The target was a lysozyme from Vibrio, possibly a single domain of the protein.

Target sequence: MYLDTRGHVTTGIGHLIANTHQAAELEFLHLSSGKRATKSEIIREFTRIRKLPYGQKYGAGFYKKHTGLILSDQAMFTMMEQHIESFENELWAIYGKTNFERLPDNVKLALFDMIFNLGMPKLKNTFVKFNQHIHAGNFRKAAQECRRRGISDHRNQYVRSLLERA

Starting nanobody (VHH), numbered sequentially along the chain: QVQLQESGGGLVQAGGSLRLSCAASGSISSIYTMGWYRQAPGKEREFVAGIFPPGIIIYADSVKGRFTISRDNDTVYLQMNSLKPEDTAVYYCAAVNFLRMRRGSSEAYWGQGTQVTVSS

This is the structural model for those sequences.
């Protein structure tokens, strides 16, 4: 969990958690043990994170040292599944529906992984060279421009490999 | 146009093991996830296990620790250990378009099913 620039408790793909009830409905694991956190432990972390400072000068690194919980793979999958149509619509807005639908399946998966982590505004406005290569069908060159800050090397390599095999 | 064919079902004693295989008739696009569902007589079809992007494996709670899903190219396997009578069902392989998952089964390919019977 972290705070967005307006002080809202947020998790995963930028999913807003409005209150302790919503927080307790998500499956979190302890980073230290990998064991499922209790509802009380989730609520306590939510309440503690909500009280931290926020704004443009507070990045992911600041909140990381105050968190002991992470979304489970199942909770992350459920969140991804719930947002698939929304992300597809945003990808259509960035690349054009016809152009997106004609992309190779490996490229579609890569773009889904990109927007899942970045969100539409960042993918559209920050990855300009990447987007130029996608539009040109130069997926090997796009693979050279796909690295995301704050994402594991394994996850960045996943996207790179998808684009290189396209 | 993808056709899925399950194999490896049969009759087994409780506590025994079976390995199911599902082969596709051709290359399956990387956008399709693959998984297993089962249906017992008089019950609704239920999810058993699946492999989803970026390689996330999900099991139903009833089979965790006993079943293992794996994938080798266009073939998906289900290793079923410590089988129980309640595992008796027709097992279906499914290939589901990852980006169309919320549109229901109309975006999925299904196999014909393979019978698994676990005797006490």
């Amino acid at each position: 969990m972290y705070l967005d620039t307006r002080g809202h408790v947020t998790t995963g793909i930028g999913h807003l958690i409005a209150n302790t009830h919503q927080a307790a409905e998500l499956e979190f694991l302890h980073l230290s043990s990998g064991k499922r956190a209790t509802k009380s432990e989730i609520i306590r972390e939510f309440t503690r994170i909500r009280k931290l400072p926020y704004g443009q000068k507070y990045g992911a690194g600041f909140y990381k040292k105050h968190t002991g919980l992470i979304l489970s793979d199942q909770a992350m999958f459920t969140m991804m599944e719930q947002h698939i149509e929304s992300f597809e619509n945003e990808l259509w807005a960035i690349y054009g529906k016809t152009n997106f639908e004609r992309l190779p399946d490996n490229v579609k998966l890569a773009l889904f992984d990109m927007i899942f982590n970045l969100g539409m505004p960042k993918l559209k406005n920050t990855f300009v060279k990447f987007n130029q290569h996608i539009h040109a069908g130069n997926f090997r060159k796009a693979a050279q421009e796909c690295r995301r800050r704050g994402i594991s090397d394994h996850r960045n390599q996943y996207v790179r490999s998808l684009l290189e095999r396209a | 146009q993808v056709q899925l064919q399950e194999s490896g079902g049969g009759l087994v004693q409780a506590g025994g093991s079976l390995r199911l295989s599902c082969a596709a008739s051709g290359s399956i696009s990387s956008i399709y996830t693959m998984g297993w569902y089962r249906q017992a007589p008089g019950k609704e079809r239920e999810f058993v296990a699946g492999i989803f992007p970026p390689g996330i494996i999900i099991y139903a709670d009833s089979v965790k620790g006993r079943f293992t899903i794996s994938r080798d190219n266009d073939t998906v396997y289900l290793q079923m250990n410590s089988l129980k009578p309640e595992d008796t069902a027709v097992y279906y392989c499914a290939a589901v378009n990852f980006l169309r998952m919320r549109r229901g089964s109309s975006e999925a390919y299904w196999g014909q099913g393979t019978q698994v019977t676990v005797s006490s």

The structures and binding effects described here were all computed, and would have to be confirmed by experiment.

The first design carried P53R in the nanobody's CDR2, and it was expected to be a weaker binder than the starting sequence. P53 had rested against L109 of the target, whereas the arginine variant could not be placed on the target with confidence. Proline is compact and restricts the shape of a loop, while arginine is long, flexible and charged. A poor match to the leucine, a looser loop, or both could have been responsible. The starting sequence remained the current lead.

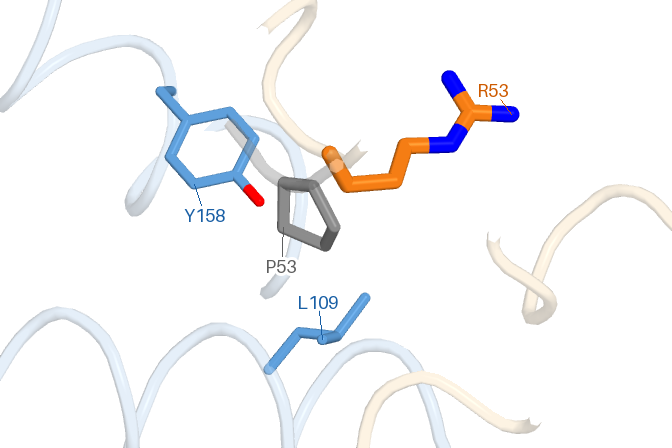
P53R overlaid on the earlier design's pose near target L109 and Y158, with the old side chain in gray, the new one in orange and target residues in blue. Dashes in these pictures mark polar contacts in a single prediction; the discussion ignores those that don't recur across predictions.

Next, S30H in CDR1 was combined with F98L in CDR3, and computed binding went down. S30 had formed a hydrogen bond with target N106, and F98 had lain against a hydrophobic patch made of target M80, I84 and F112. The variant had no reliable binding geometry. Leucine is hydrophobic but lacks the broad face of a phenyl ring, and histidine is much bulkier than serine, so either mutation might have done the harm. Neither was kept.

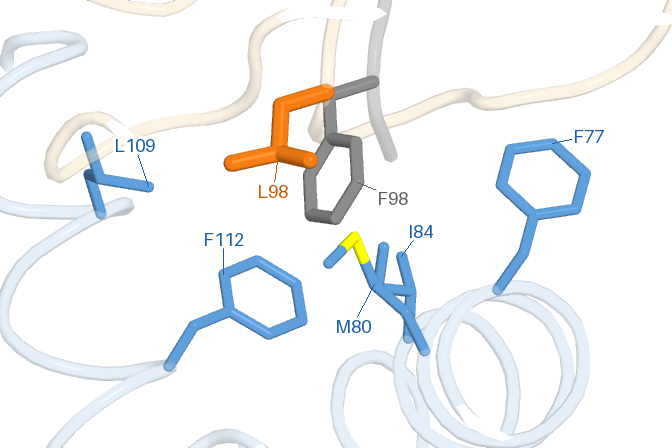
F98L shown with target F77, M80, I84, L109 and F112.

A different pair at the same positions, S30N with F98I, was predicted to be damaging. The serine's hydrogen bond to target N106 and the ring's contacts with M80, I84 and F112 were again at stake, and again the model did not settle on a complex. Both designs had replaced the aromatic ring with a smaller aliphatic group, which suggested that the patch needed the ring, although neither had changed position 98 alone.

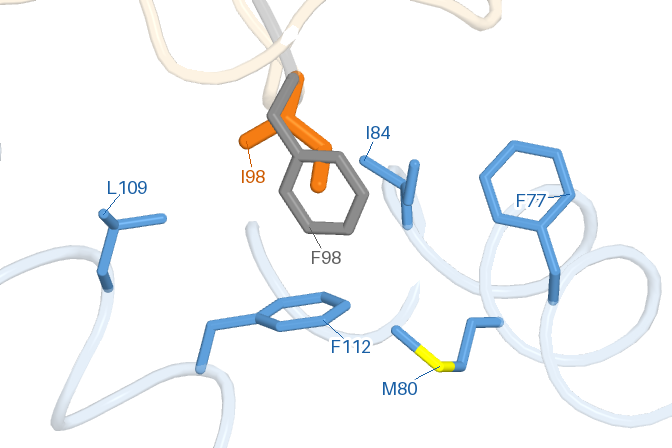
F98I superimposed on the earlier design's pose, among target F77, M80, I84, L109 and F112.

With I31Y in CDR1, computed binding fell below that of the current lead. The isoleucine had sat against target D105, and the tyrosine variant gave no trustworthy arrangement from which to read new contacts. One plausible reading was that this spot accommodated a compact branched side chain more easily than a long, rigid ring.

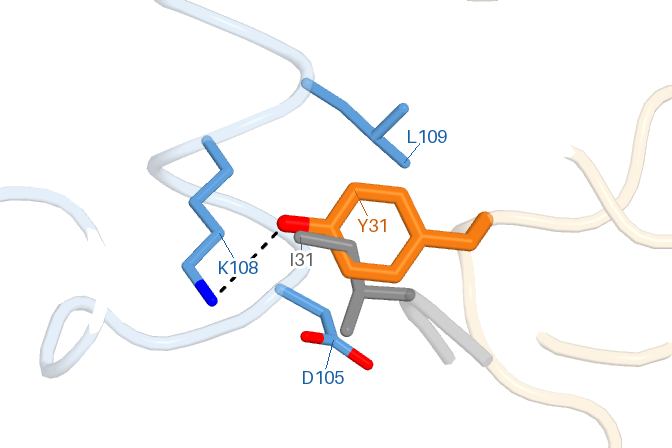
I31Y beside target D105, K108 and L109.

The CDR3 mutation L99Y gave a design that was expected to be a weaker binder. L99 had touched target I84 and F112, sharing that hydrophobic surface with its neighbor F98. With tyrosine, the nanobody's placement became uncertain. The larger ring may have crowded the site, or its hydroxyl may have been buried without a partner. The starting sequence was still the current lead.

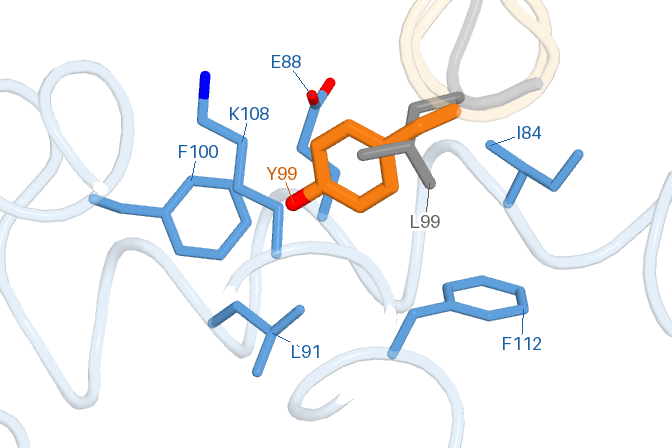
L99Y laid onto the earlier design's pose, with target I84, E88, L91, F100, K108 and F112.

I56L, in CDR2, was predicted to be advantageous. The isoleucine had only grazed target D73 and M80, whereas the leucine settled against M76 and F77. The two side chains are isomers, but leucine branches one carbon farther from the backbone, which probably put its methyl groups within better reach of these hydrophobic residues. Shape can matter even when size and polarity stay the same. This design became the current lead.

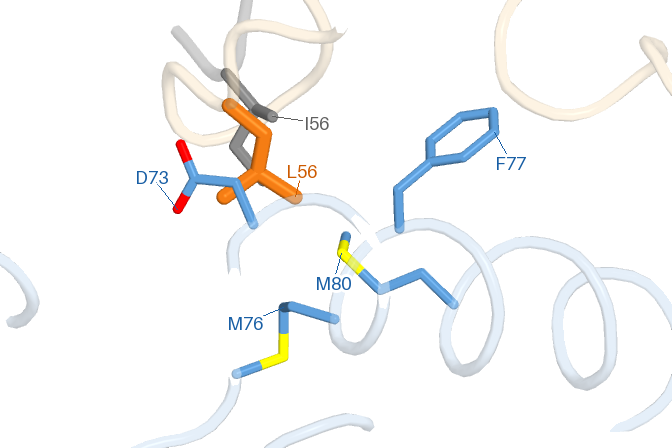
I56L next to target D73, M76, F77 and M80.

The following design added S29A and I31W in CDR1 and R103E in CDR3, and computed binding dropped sharply. In the current lead, S29 had made a hydrogen bond to target D105, I31 had touched D105 and K108, and R103 had formed a salt bridge with E88. No dependable complex emerged for the variant. Alanine removed the hydroxyl, tryptophan added considerable bulk, and glutamate put a negative charge where a positive one had paired with an acid. Each was a plausible cause, and all three were discarded.

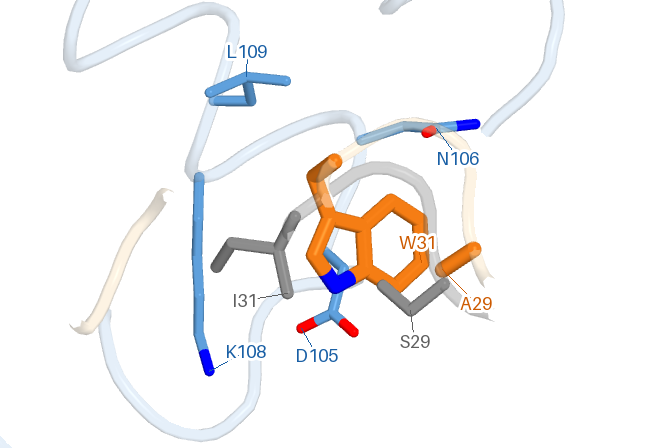
I31W and S29A overlaid on the earlier design's pose, near target D105, N106, K108 and L109.

Three CDR2 mutations, P53N, L56K and I58L, were together predicted to be severely damaging. P53 had met target L109, L56 had met M76 and F77, and I58 had lain along D73, Q74 and F77. The model could not locate the mutated nanobody with any certainty. Putting polar or charged groups against hydrophobic surface at positions 53 and 56 seemed the likelier problem, but the milder change at 58 could not be assessed separately. The current lead stood.

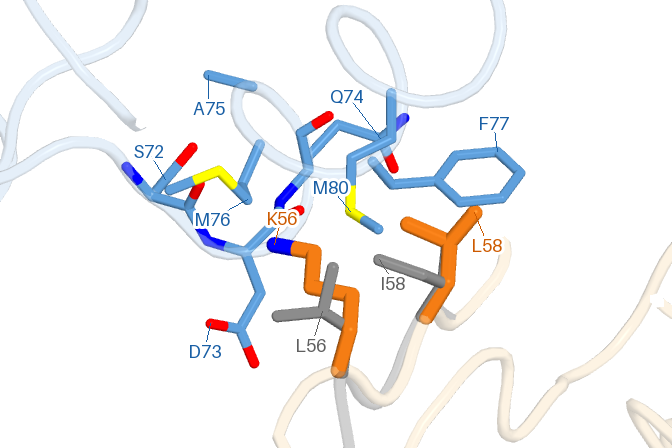
L56K and I58L superimposed on the earlier design's pose, with target S72, D73, Q74, A75, M76, F77 and M80.

When I57R in CDR2 was combined with R100K and R102K in CDR3, computed binding went up. Position 57 kept its hydrogen bond to target D73, which was made through the backbone and so did not require a particular side chain. The nanobody's K100 preserved the arginine's salt bridges to target E88 and E101. K102 touched target E85 as well as the original partner, E81, and the unchanged R103 also gained contact with E85.

Lysine retains the positive charge with a smaller end group than arginine, which may have let CDR3 fit more closely along this acidic surface. The gain could not be assigned to one mutation, and all three were carried into the new current lead.

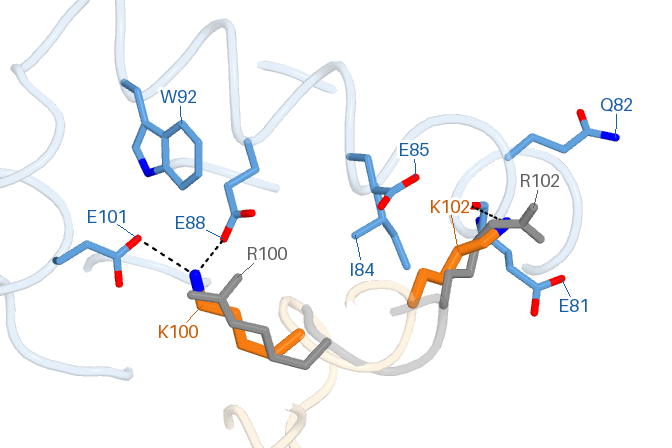
R102K and R100K with target E81, Q82, I84, E85, E88, W92 and E101.

S30D together with L56A was expected to make a much weaker binder. D30 exchanged the serine's hydrogen bond to target N106 for a salt bridge with target R165. A56 made no lasting contact, where leucine had reached D73, M76 and F77. Elsewhere, the nanobody's I31 lost target K108, P54 lost M80, and R57 lost its backbone hydrogen bond to D73. Shortening residue 56 may have loosened CDR2, or the aspartate may have shifted the nanobody. Either way, a new salt bridge did not make up for the wider losses, and the pair was dropped.

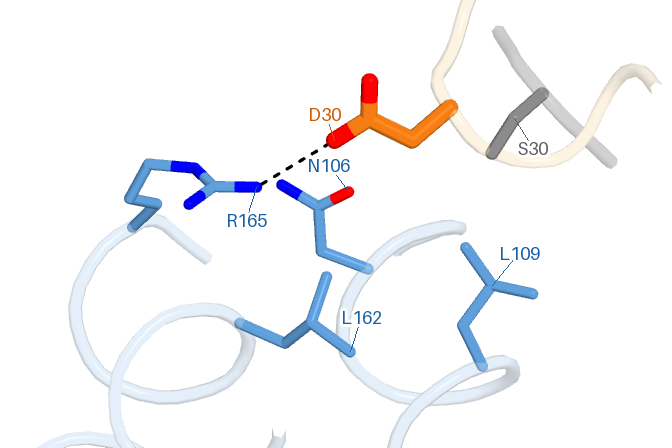
S30D near target N106, L109, L162 and R165.

L56I and K100R restored two of the original residues, and computed binding declined relative to the current lead. I56 still touched target D73 and M76 but no longer reached F77. R100 kept the salt bridge to target E101 and lost the one to E88. The backbone hydrogen bond from R57 to target D73 also disappeared, as did the contact between R103 and target E85. The result agreed with the earlier preference for leucine at 56, though the arginine's share was unresolved. L56 and K100 stayed.

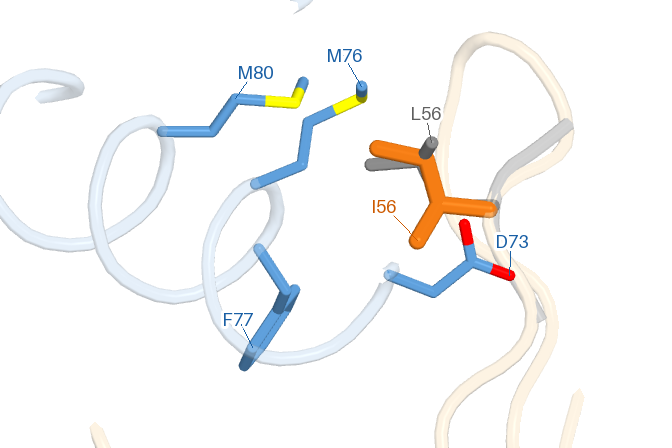
L56I alongside target D73, M76, F77 and M80.

A design with I31F, L56F and R57L was predicted to be highly damaging. I31 had contacted target D105 and K108, L56 had contacted D73, M76 and F77, and the backbone of R57 had bonded to D73. The variant lacked a credible docked arrangement. All three new residues were hydrophobic, but rings at 31 and 56 may have been too large for sites that suited branched aliphatic groups. Removing the positive charge near D73 might also have contributed.

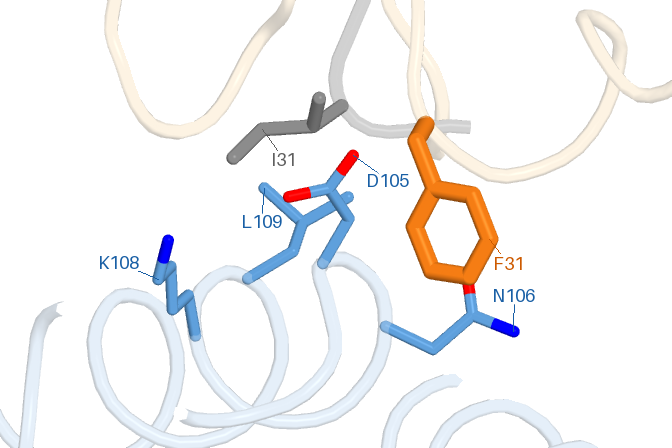
I31F laid onto the earlier design's pose, beside target D105, N106, K108 and L109.

Computed binding went far down with S29K and I31D in CDR1. These mutations replaced the serine that bonded to target D105 and the isoleucine that lay against D105 and K108, and the resulting complex was too uncertain to interpret. On paper, lysine could pair with D105 and aspartate with K108. However, the lysine may have been too long for the serine's place, and the aspartate may have been repelled by D105. The current lead was unchanged.

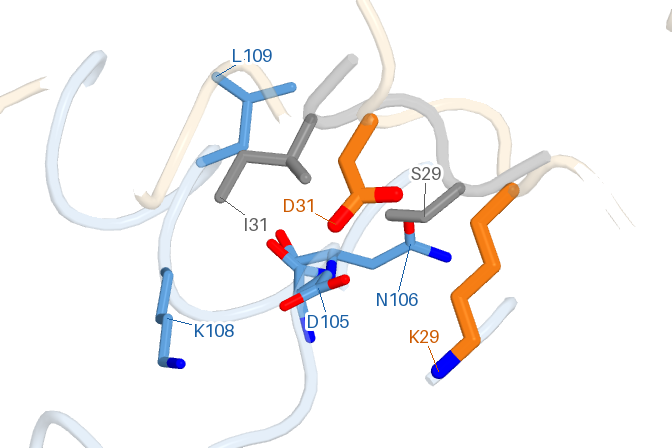
I31D and S29K overlaid on the earlier design's pose, with target D105, N106, K108 and L109.

Tyrosines were then introduced by S29Y and L99Y, and the design was expected to be a far weaker binder. S29 had supplied its hydrogen bond to target D105, and L99 had leaned on F112. No convincing placement was found. L99Y had already been unfavorable alone, so it probably contributed here. Tyrosine at 29 retained a hydroxyl, but much farther from the backbone than in serine. Neither mutation was retained.

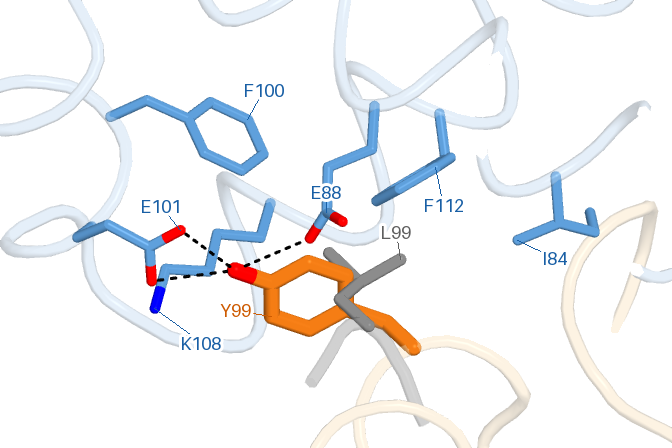
L99Y among target I84, E88, F100, E101, K108 and F112.

S30N in CDR1, paired with E107K in CDR3, was predicted to be advantageous. The asparagine maintained the hydrogen bond to target N106, and position 107 had no persistent target contact as either glutamate or lysine. Elsewhere, the nanobody's L99 gained contact with target F100, and K102 formed a salt bridge with target E81.

The local contacts did not explain the gain. Reversing the charge at 107 might have helped CDR3 approach the acidic surface, but neither mutation was tested alone. The result also made F98I the likelier culprit in the earlier design containing S30N. Both mutations entered the current lead.

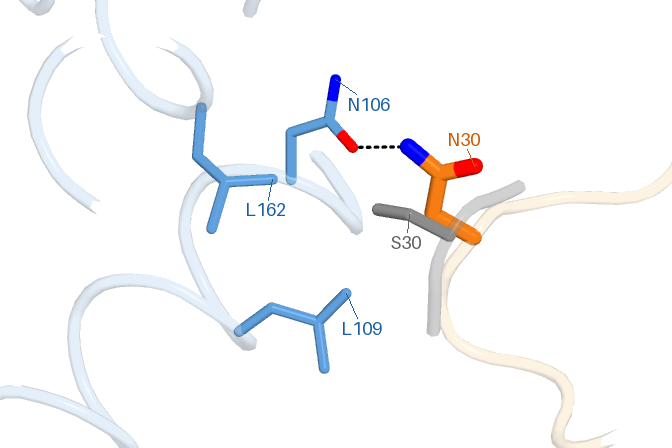
S30N with target N106, L109 and L162.

I31Y was tried on this background, and computed binding went down steeply. The isoleucine had nestled against target D105, K108 and L109, whereas the tyrosine variant could not be positioned reliably. Tyrosine alone had now been unfavorable on two backgrounds, and the designs with tryptophan, phenylalanine or aspartate here had also fared badly. A compact hydrophobic side chain appeared to suit the site, and I31 was kept.

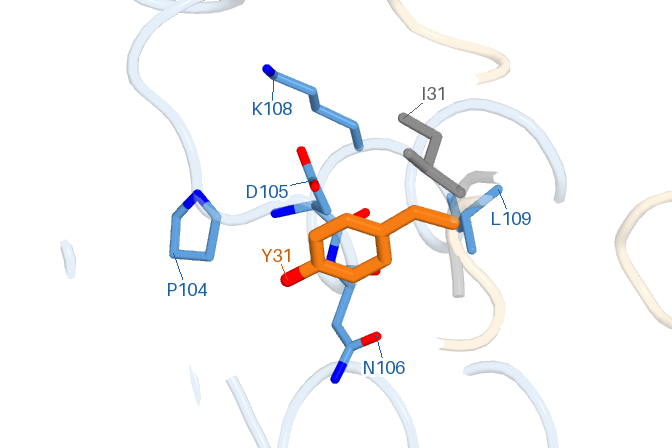
I31Y superimposed on the earlier design's pose, near target P104, D105, N106, K108 and L109.

The best design overall carried S30N, I56L, I57R, R100K, R102K and E107K. It was expected to be a much stronger binder than the starting nanobody, although confidence in its modelled interface was only moderate.

Final sequence: QVQLQESGGGLVQAGGSLRLSCAASGSISNIYTMGWYRQAPGKEREFVAGIFPPGLRIYADSVKGRFTISRDNDTVYLQMNSLKPEDTAVYYCAAVNFLKMKRGSSKAYWGQGTQVTVSS

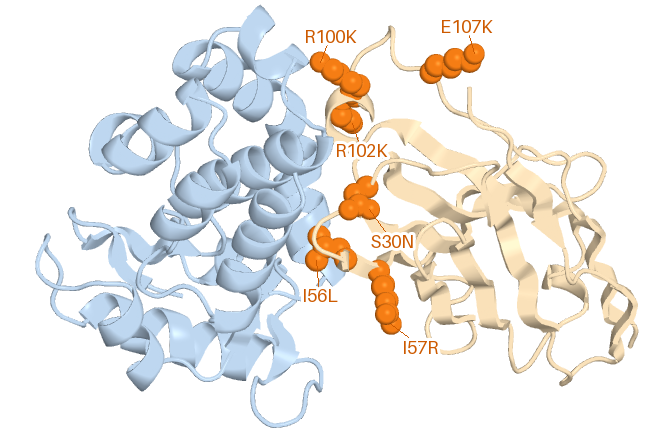
The whole final complex, with the target in pale blue, the nanobody in pale orange and the side chains that differ from the start as orange spheres.

Taken together, the predictions favored a closely fitted hydrophobic center. The nanobody's F98 covered target M80, I84 and F112, L99 met F100 and F112, and M101 met F77 and I84. In CDR2, F52, L56 and I58 gathered around target F77, with leucine preferred to isoleucine at 56, while P53 and P54 touched target L109 and Y158.

Beside that center, the predictions favored positive charge in CDR3. The nanobody's K100 paired with target E88 and E101, K102 with E81, and R103 with E88, while R103 also reached E85, N89 and W92. CDR1 did best with small polar residues at 29 and 30, bonding to target D105 and N106, and with isoleucine at 31.

The clearest changes to avoid were tyrosine at 31 or 99 and arginine at 53. On the less direct evidence of combined mutations, the predictions also argued against losing the ring at 98, replacing the serine at 29, making 56 tiny, charged or aromatic, and putting an acid at 103.